Biochemist: The site on this plasmid stabilization protein from Pseudomonadota is mostly helical, with hydrophobic side chains and glycines lying among acidic residues. How does a binder cover that surface without stranding the charges?

The target sequence is: MTRIELAPAFVEDFDRILDHLARHEVENPGQRLGEIIAAVEILEQNPLIGRPVANSKRELVIGRRSHGYVALYRYVHEIDTVFVLAIRSRREAGYSERDSAG

Our first template, an 80-residue minibinder, is: MSKLLRRVSTEDATFEIYEADPDDDPEDIEEASKKAAEKEGDLGVAEFENGNYRYKYIFIKTKIDGKDRPYIIRLERKLR

Modelled complex:
Amino acid sequence: MTRIELAPAFVEDFDRILDHLARHEVENPGQRLGEIIAAVEILEQNPLIGRPVANSKRELVIGRRSHGYVALYRYVHEIDTVFVLAIRSRREAGYSERDSAG
Amino acid sequence: MSKLLRRVSTEDATFEIYEADPDDDPEDIEEASKKAAEKEGDLGVAEFENGNYRYKYIFIKTKIDGKDRPYIIRLERKLR
């Protein structure tokens, strides 16, 4: 019953991630993209699963360690709707495996 | 027959997520993306232009909790 709305930025982020994975011959590119799609399904079933962050948004971590992504979303309970705003790699979101200098 | 899960329409793009059925008999473009995925591991991509649009069909093999979860993505973009 919870509705999912994917923002235009999600579409652009997904396509950008696809191009990056294909261009750089990253391992298991389909698995990574599919995990992003499956995370959207998780939000439909459990919209409060992500951790709260600033500005009434939440983040859901997708995948493991250096292969992972973070979905930025907002849940508006008045209309029982999740708005998926962006997808970032964990490195873009400031996450990395412990040995990353960056 | 693949089942539409979600559709996003923006000013210049349409993005659709389909649940793929491994026993499906898809249309030609879906078939092309599945074949590409079989040859290239877990990701297949078919791109082409028709008229003022660029189309991208993406076949995705994924395992979630040990279960196969294949998807098809259709992305239609206005070229200008």
């Amino acid at each position: 019953m919870t509705r999912i709305e994917l923002a235009p930025a999600f579409v652009e982020d997904f396509d950008r991630i696809l191009d990056h994975l294909a261009r750089h011959e990253v391992e298991n590119p389909g698995q990574r993209l599919g995990e992003i799609i499956a995370a959207v399904e998780i939000l439909e079933q459990n919209p409060l699963i992500g951790r709260p962050v600033a500005n009434s948004k939440r983040e859901l971590v997708i995948g493991r360690r250096s292969h992972g992504y973070v979905a930025l979303y907002r849940y508006v309970h008045e209309i029982d709707t999740v708005f998926v705003l962006a997808i970032r790699s964990r490195r873009e979101a400031g996450y990395s495996e412990r040995d990353s200098a960056g | 027959m693949s089942k539409l899960l979600r559709r996003v329409s923006t000013e210049d793009a349409t993005f659709e997520i389909y649940e793929a059925d491994p026993d499906d008999d898809p249309e030609d473009i879906e078939e092309a993306s599945k074949k590409a995925a079989e040859k290239e591991g877990d990701l297949g991509v078919a791109e082409f232009e028709n008229g003022n649009y660029r189309y991208k069909y993406i076949f995705i093999k994924t395992k979630i909790d040990g279960k196969d979860r294949p998807y098809i993505i259709r992305l239609e973009r206005k070229l200008r």

Structural biologist: It lays a beta sheet across the site. Every structure and binding effect here is a computational judgment, not a measurement. Each variant is compared with the template, the best design so far.

Biochemist: What's the predicted binding outcome of R6N/F15W/D42L/Y71V? Binder Arg6 pairs with target Glu44, Phe15 meets target Phe14, Asp42 hydrogen-bonds to the target backbone, and Tyr71 to target Glu41.

Structural biologist: A large reduction. No reliable binding arrangement emerges, so the four substitutions cannot be untangled.

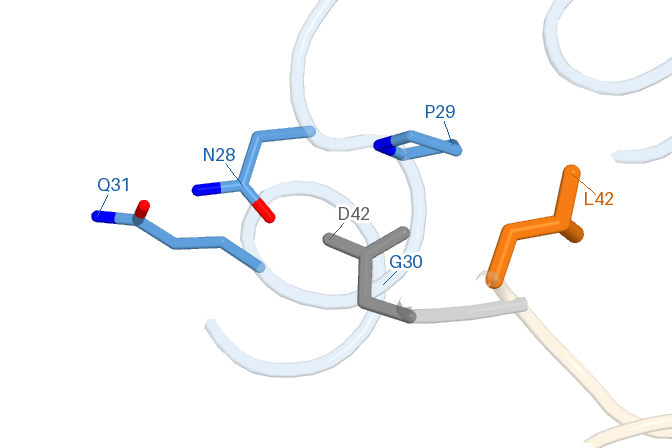
D42L near target Asn28, Pro29, Gly30 and Gln31, with the old side chain gray, the new one orange and target residues blue. Each close-up shows one of several predicted models, with close polar atoms joined by dashes; the description keeps to bonds found in a majority of the models.

Biochemist: Binder Tyr71 also rests on target Gly34 and Ile37, and Leu75 on target Asp15. Is Y71M/L75V predicted to bind worse?

Structural biologist: Yes, far worse in the model, with no dependable placement. Methionine lacks tyrosine's flat ring and hydroxyl, which may matter, although L75V could contribute.

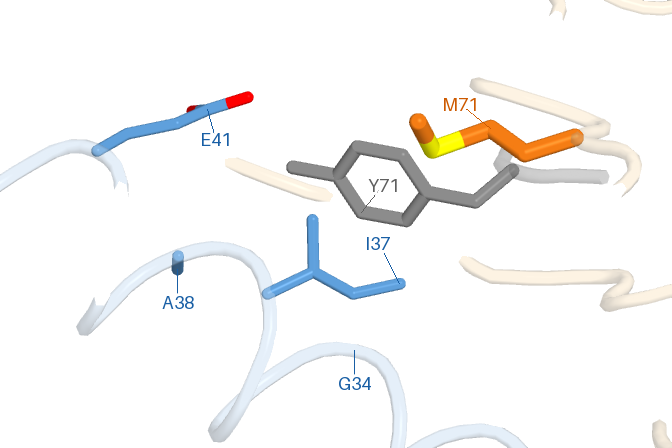
Y71M near target Gly34, Ile37 and Glu41.

Biochemist: Binder Asp42 bonds to the backbone of target Gly30 and Gln31, which binder Lys61 only grazes. Is predicted binding stronger or weaker with D42L/K61A?

Structural biologist: Much weaker, as modelled, and the geometry is uncertain. Aspartate probably caps the exposed amides at the start of a target helix, which leucine cannot do.

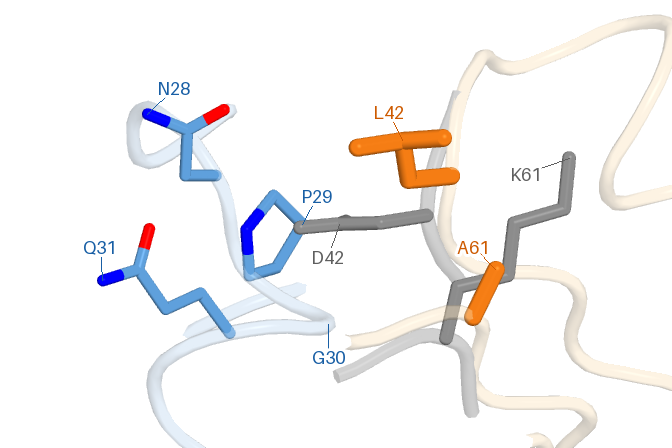
D42L/K61A near target Gly30 and Gln31.

Biochemist: Is L5E/L43Y/K61E/I64V expected to enhance or reduce affinity? Binder Leu43 nestles among target Leu18, Pro29, Gly30 and Leu33, Ile64 meets target Ala38, and binder Leu5 and Lys61 are peripheral.

Structural biologist: It is expected to reduce it greatly. There is no trustworthy complex, but tyrosine may crowd that niche, and extra glutamates may be repelled by this acidic site.

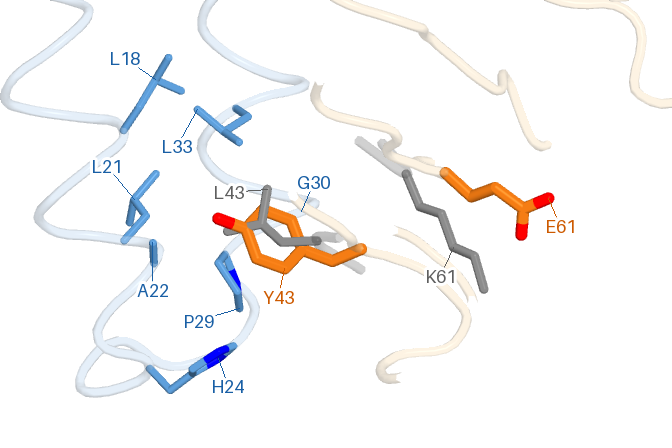
L43Y/K61E near target Leu18, Pro29 and Leu33.

Biochemist: Is R6N/I73Y modelled as a stronger binder? Binder Arg6 lies along target Ile4 and Val40, and Ile73 against target Phe14 and Ile37.

Structural biologist: No, it is predicted to be far weaker. Binder Asn6 touches only target Leu6. Binder Tyr73 hydrogen-bonds to target Asp15, but binder Leu75 and Arg77 lose that aspartate, so the new bond may cost more than it supplies.

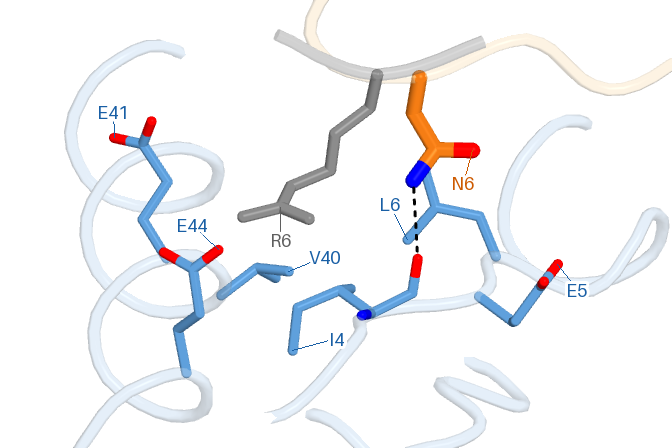
R6N near target Ile4, Leu6, Val40 and Glu44.

Biochemist: Binder Asp42, Ile60 and, marginally, Lys61 meet target Gly30, while Ile64 meets target Ala38. Is predicted binding preserved, improved or reduced following D42N/I60S/K61T/I64F?

Structural biologist: Sharply reduced, computationally, with no credible docking. A neutral helix cap and less hydrophobic cover are possible causes.

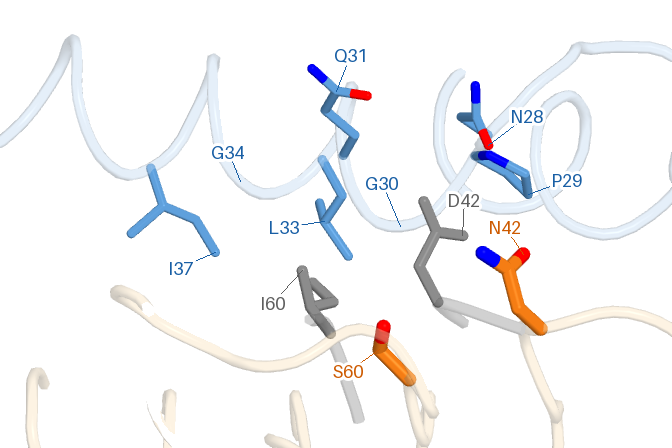
D42N/I60S near target Gly30, Gln31 and Leu33.

Biochemist: Binder Arg6 and Arg69 form salt bridges to target Glu44 and Glu41. What's the outcome of R6A/R69W?

Structural biologist: A large predicted reduction. Binder Ala6 touches target Ile4 and Leu6 but misses Val40, and the tryptophan finds no steady partner. Both bridges go, apparently without enough packing in exchange.

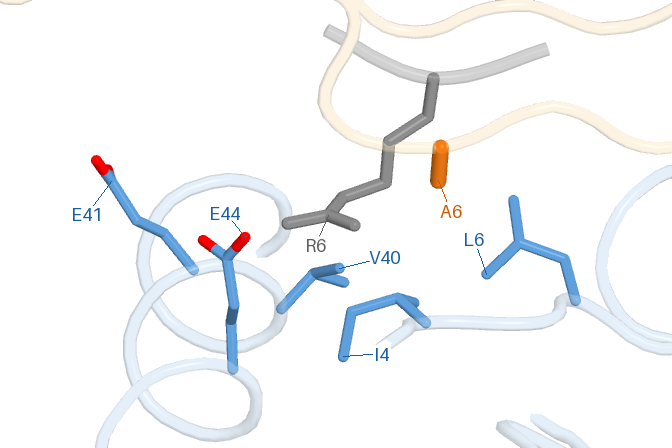
R6A near target Ile4, Leu6 and Glu44.

Biochemist: Is R6Y/F15A/Y71E/L75I expected to bind worse? Binder Phe15 covers target Phe10, Val11 and Phe14; the other three residues reach target Glu44, Glu41 and Asp15.

Structural biologist: Yes, much worse by prediction, and its position is unresolved. Alanine probably leaves a hydrophobic gap, while glutamate would face target Glu41.

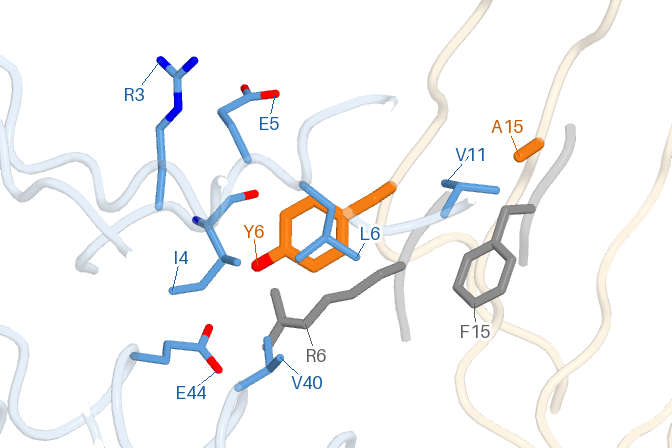
R6Y/F15A laid onto the template's pose, near target Ile4, Leu6 and Val11.

Biochemist: L43M/L75S changes the binder leucines touching target Leu18 and Asp15. Is modelled binding stronger or weaker?

Structural biologist: Weaker, as computed. Binder Met43 trades target Leu18 for Ala22, the serine loses steady contact, and binder Asp12 approaches target Glu12. Lost packing and repulsion could both contribute.

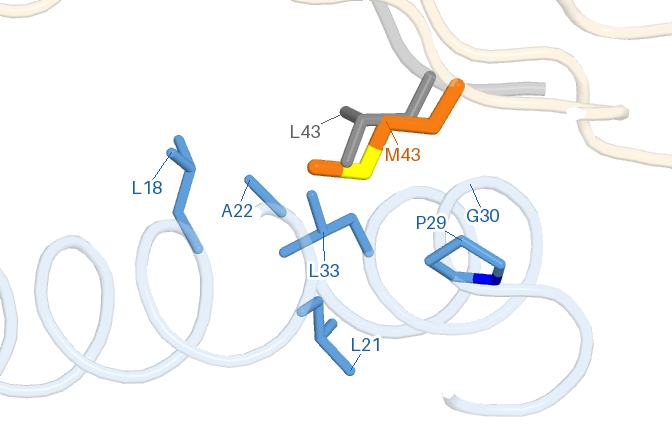
L43M near target Leu18, Ala22 and Leu33.

Biochemist: Binder Lys56 bridges target Asp15 and Asp19, Arg6 pairs with target Glu44, Ile73 meets target Phe14, and Lys61 skims target Gly30. Is R6I/K56I/K61G/I73M predicted to enhance or reduce affinity?

Structural biologist: It is expected to reduce it severely. The new contacts are unclear, but removing three positive charges plausibly suits this acidic surface poorly.

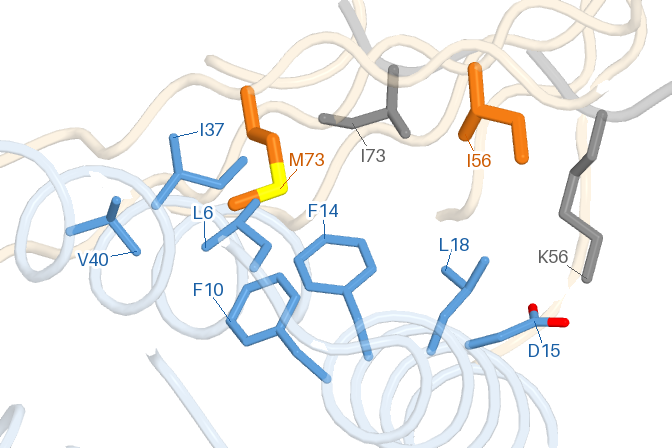
I73M/K56I laid onto the template's pose, near target Phe14, Asp15 and Leu18.

Biochemist: Is K56S/Y71R predicted to be a stronger binder? It replaces that bridging lysine and the tyrosine over target Gly34.

Structural biologist: No, it is modelled as far weaker, without a settled orientation. Arginine could in principle pair with target Glu41, but apparently cannot make up for the ring and lysine together.

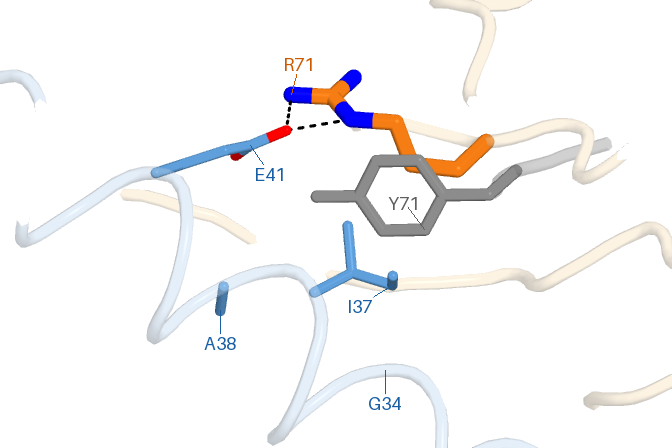
Y71R near target Gly34, Ile37 and Glu41.

Biochemist: Binder Thr10 touches target Pro8, Ile17 meets target Ile37, Lys56 holds the two aspartates, and Lys63's backbone bonds to target Gln31. Does T10M/I17N/K56H/K63Q preserve, improve or reduce computed binding?

Structural biologist: It greatly reduces predicted binding, leaving no convincing complex. Mostly neutral histidine is probably a poor stand-in for lysine, and asparagine a poor partner for isoleucine.

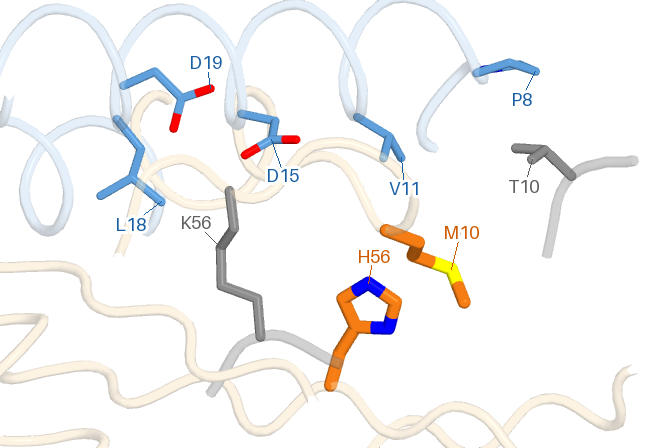
K56H/T10M laid onto the template's pose, near target Pro8, Asp15 and Asp19.

Biochemist: What's the outcome of S2E/R6F/D65N/R69K? The binder arginines pair with target Glu44 and Glu41; the two loop residues have no regular partners.

Structural biologist: No meaningful predicted shift, so the template stays. Binder Lys69 keeps its bridge, and Phe6 spreads over target Ile4, Leu6, Val40 and Glu41. That broader packing may offset the bridge lost at position 6.

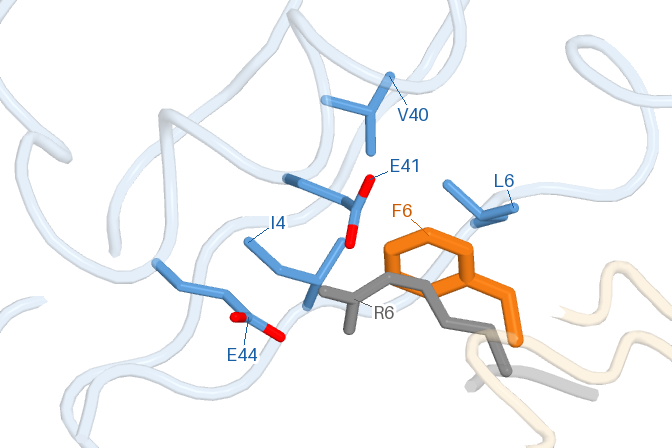
R6F near target Ile4, Leu6, Val40 and Glu41.

Biochemist: Binder Val8 contacts target Leu6 and Val11, and Ile58 contacts target Leu18. Is V8A/I58A expected to bind worse?

Structural biologist: No, it is predicted to bind better, and becomes the template. The alanines still reach target Leu6 and Leu18. Binder Phe15 gains target Leu6 and Leu43 gains target Ala22, though Ile73 loses target Ile37. Smaller side chains may let their neighbours seat better, but neither substitution is isolated.

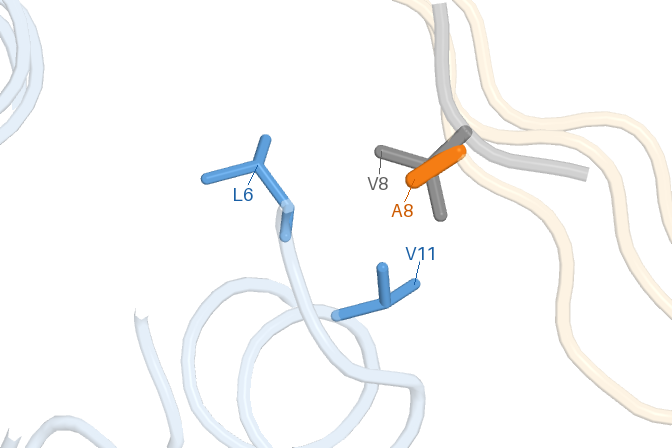
V8A near target Leu6 and Val11.

Biochemist: Binder Thr10 now touches target Pro8 and Val11, Leu75 meets target Asp15, and binder Glu11 and Pro70 lack steady contacts. Is predicted binding stronger or weaker with T10M/E11P/P70V/L75I?

Structural biologist: Stronger, as modelled, and all four enter the template. Binder Met10 and Ile75 keep the same partners, Thr62 switches its hydrogen bond from target Gly30 to Gln31, and binder Glu19 nears target Glu41. These contacts don't clearly explain the gain. Proline may stiffen the loop, while valine generally suits a strand better than proline does.

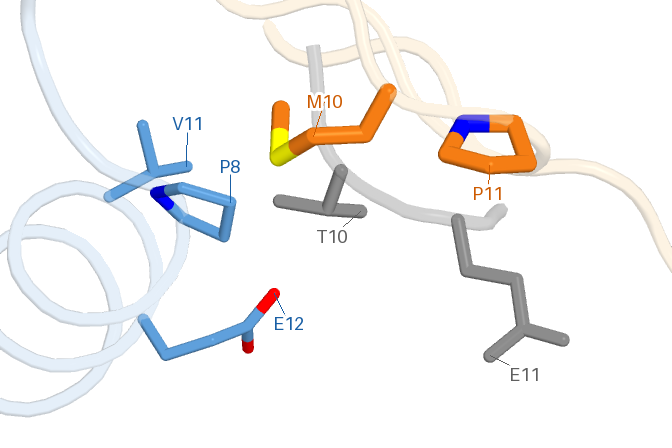
T10M/E11P near target Pro8, Val11 and Glu12.

Biochemist: Is A8L/E19L/I64V/I75V expected to enhance or reduce affinity? Binder Ala8 now only brushes target Leu6 and Val11, Glu19 faces target Glu41, and the isoleucines cover target Glu35, Ala38 and Asp15.

Structural biologist: It is expected to reduce it. Binder Leu8 reaches target Pro8 and Val11 and the repulsion goes, but both valines scarcely make contact. Binder Arg6, Leu43 and Lys56 also lose some packing, perhaps because leucine props the sheet away.

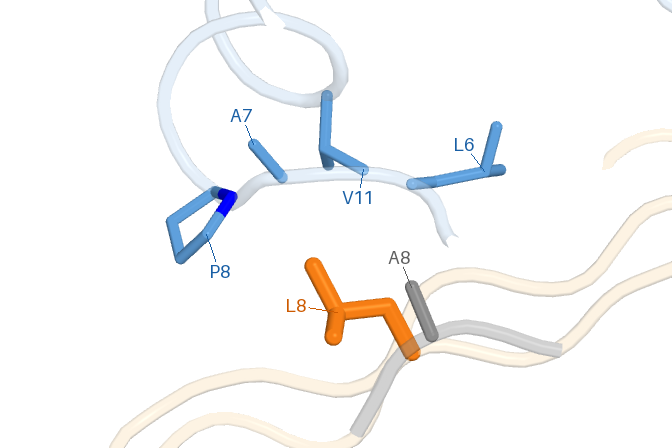
A8L near target Leu6, Pro8 and Val11.

Biochemist: Is R6P/M10Y/E19K/K56F modelled as a stronger binder? Binder Arg6 and Lys56 hold their salt bridges, Met10 covers target Pro8 and Val11, and Glu19 sits by target Glu41.

Structural biologist: No, far weaker by prediction. Binder Lys19 pairs with target Glu41, but the bridges from positions 6 and 56 vanish, as does binder Arg77's to target Glu12. The tyrosine misses target Pro8, and proline probably distorts the first strand.

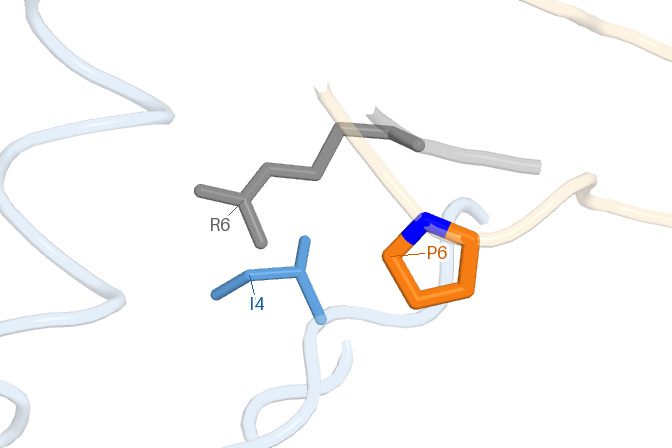
R6P near target Ile4, with the old binder laid onto the new pose.

Biochemist: With binder Glu19 beside target Glu41 and Asp42 bonded to target Gly30 and Gln31, is predicted binding preserved, improved or reduced following E19Y/D42E?

Structural biologist: Reduced, in the model. Binder Glu42 keeps the backbone bonds, the new tyrosine finds no lasting contact, and binder Tyr71 loses its bond to target Glu41. The longer cap may shift the sheet, though E19Y could equally be responsible.

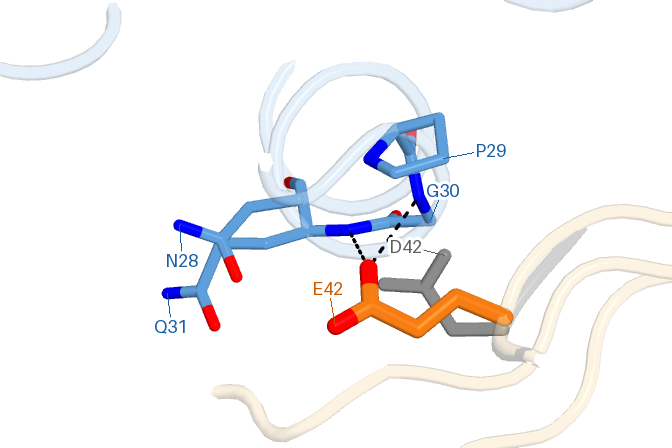
D42E near target Asn28, Pro29, Gly30 and Gln31.

Biochemist: What's the outcome of L5S/R6V/L43I/Y71F? Binder Leu43's partners include target Leu18 and Leu21, Arg6 pairs with target Glu44, and Tyr71 bonds to target Glu41, which binder Leu5 grazes.

Structural biologist: A predicted reduction. Binder Ile43 loses both leucines, Val6 cannot form a salt bridge, and Phe71 keeps only target Ile37. Binder Asp42 also loses a backbone bond. Several small losses probably add up.

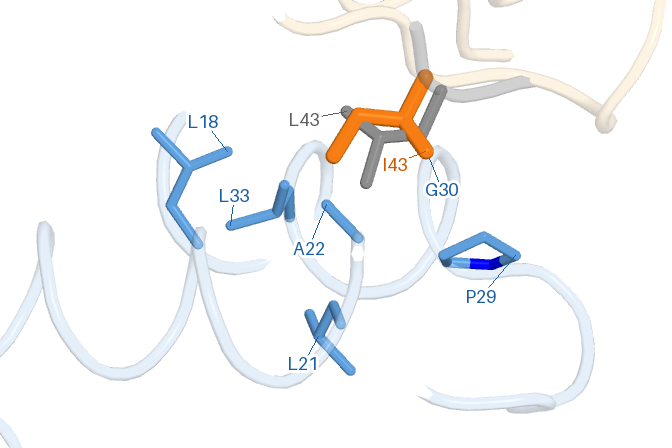
L43I near target Leu18, Leu21, Ala22 and Leu33.

Biochemist: Which design comes out best overall?

Structural biologist: The one carrying V8A/T10M/E11P/I58A/P70V/L75I, which has a confidently modelled interface and is predicted to bind better than the start.

Its sequence is: MSKLLRRASMPDATFEIYEADPDDDPEDIEEASKKAAEKEGDLGVAEFENGNYRYKYAFIKTKIDGKDRVYIIRIERKLR

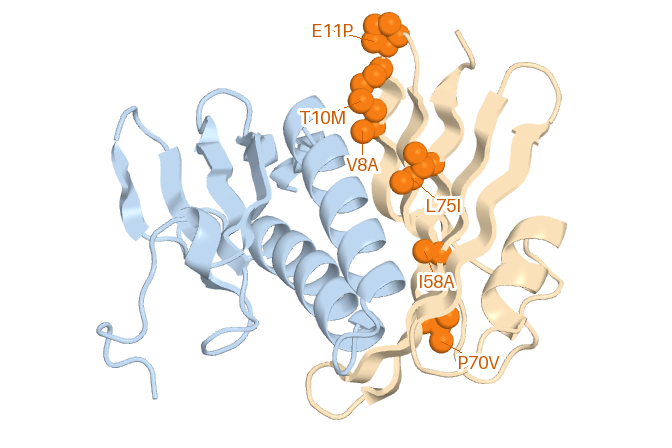
The final complex, with the target pale blue, the binder pale orange and side chains that differ from the start as orange spheres.

Biochemist: So what does this target want from a binder?

Structural biologist: The substitutions come in groups, so individual roles are inferred. The predictions favor a hydrophobic centre of binder Phe15, Ile17, Leu43 and Ile73, with small residues at 8 and 58. Around it they favor positive charges facing the target's acids, at binder Lys56, Arg77 and position 69, where lysine seems as acceptable as arginine. Binder position 6 appears to need enough reach to cover target Val40, as arginine or phenylalanine can.

They also favor binder Asp42 as a helix cap, Tyr71 for its ring and hydroxyl, and Met10, Pro11, Val70 and Ile75 as a set. They argue against stripping salt bridges without replacement packing, reshaping binder Leu43, or putting proline into a contacting strand.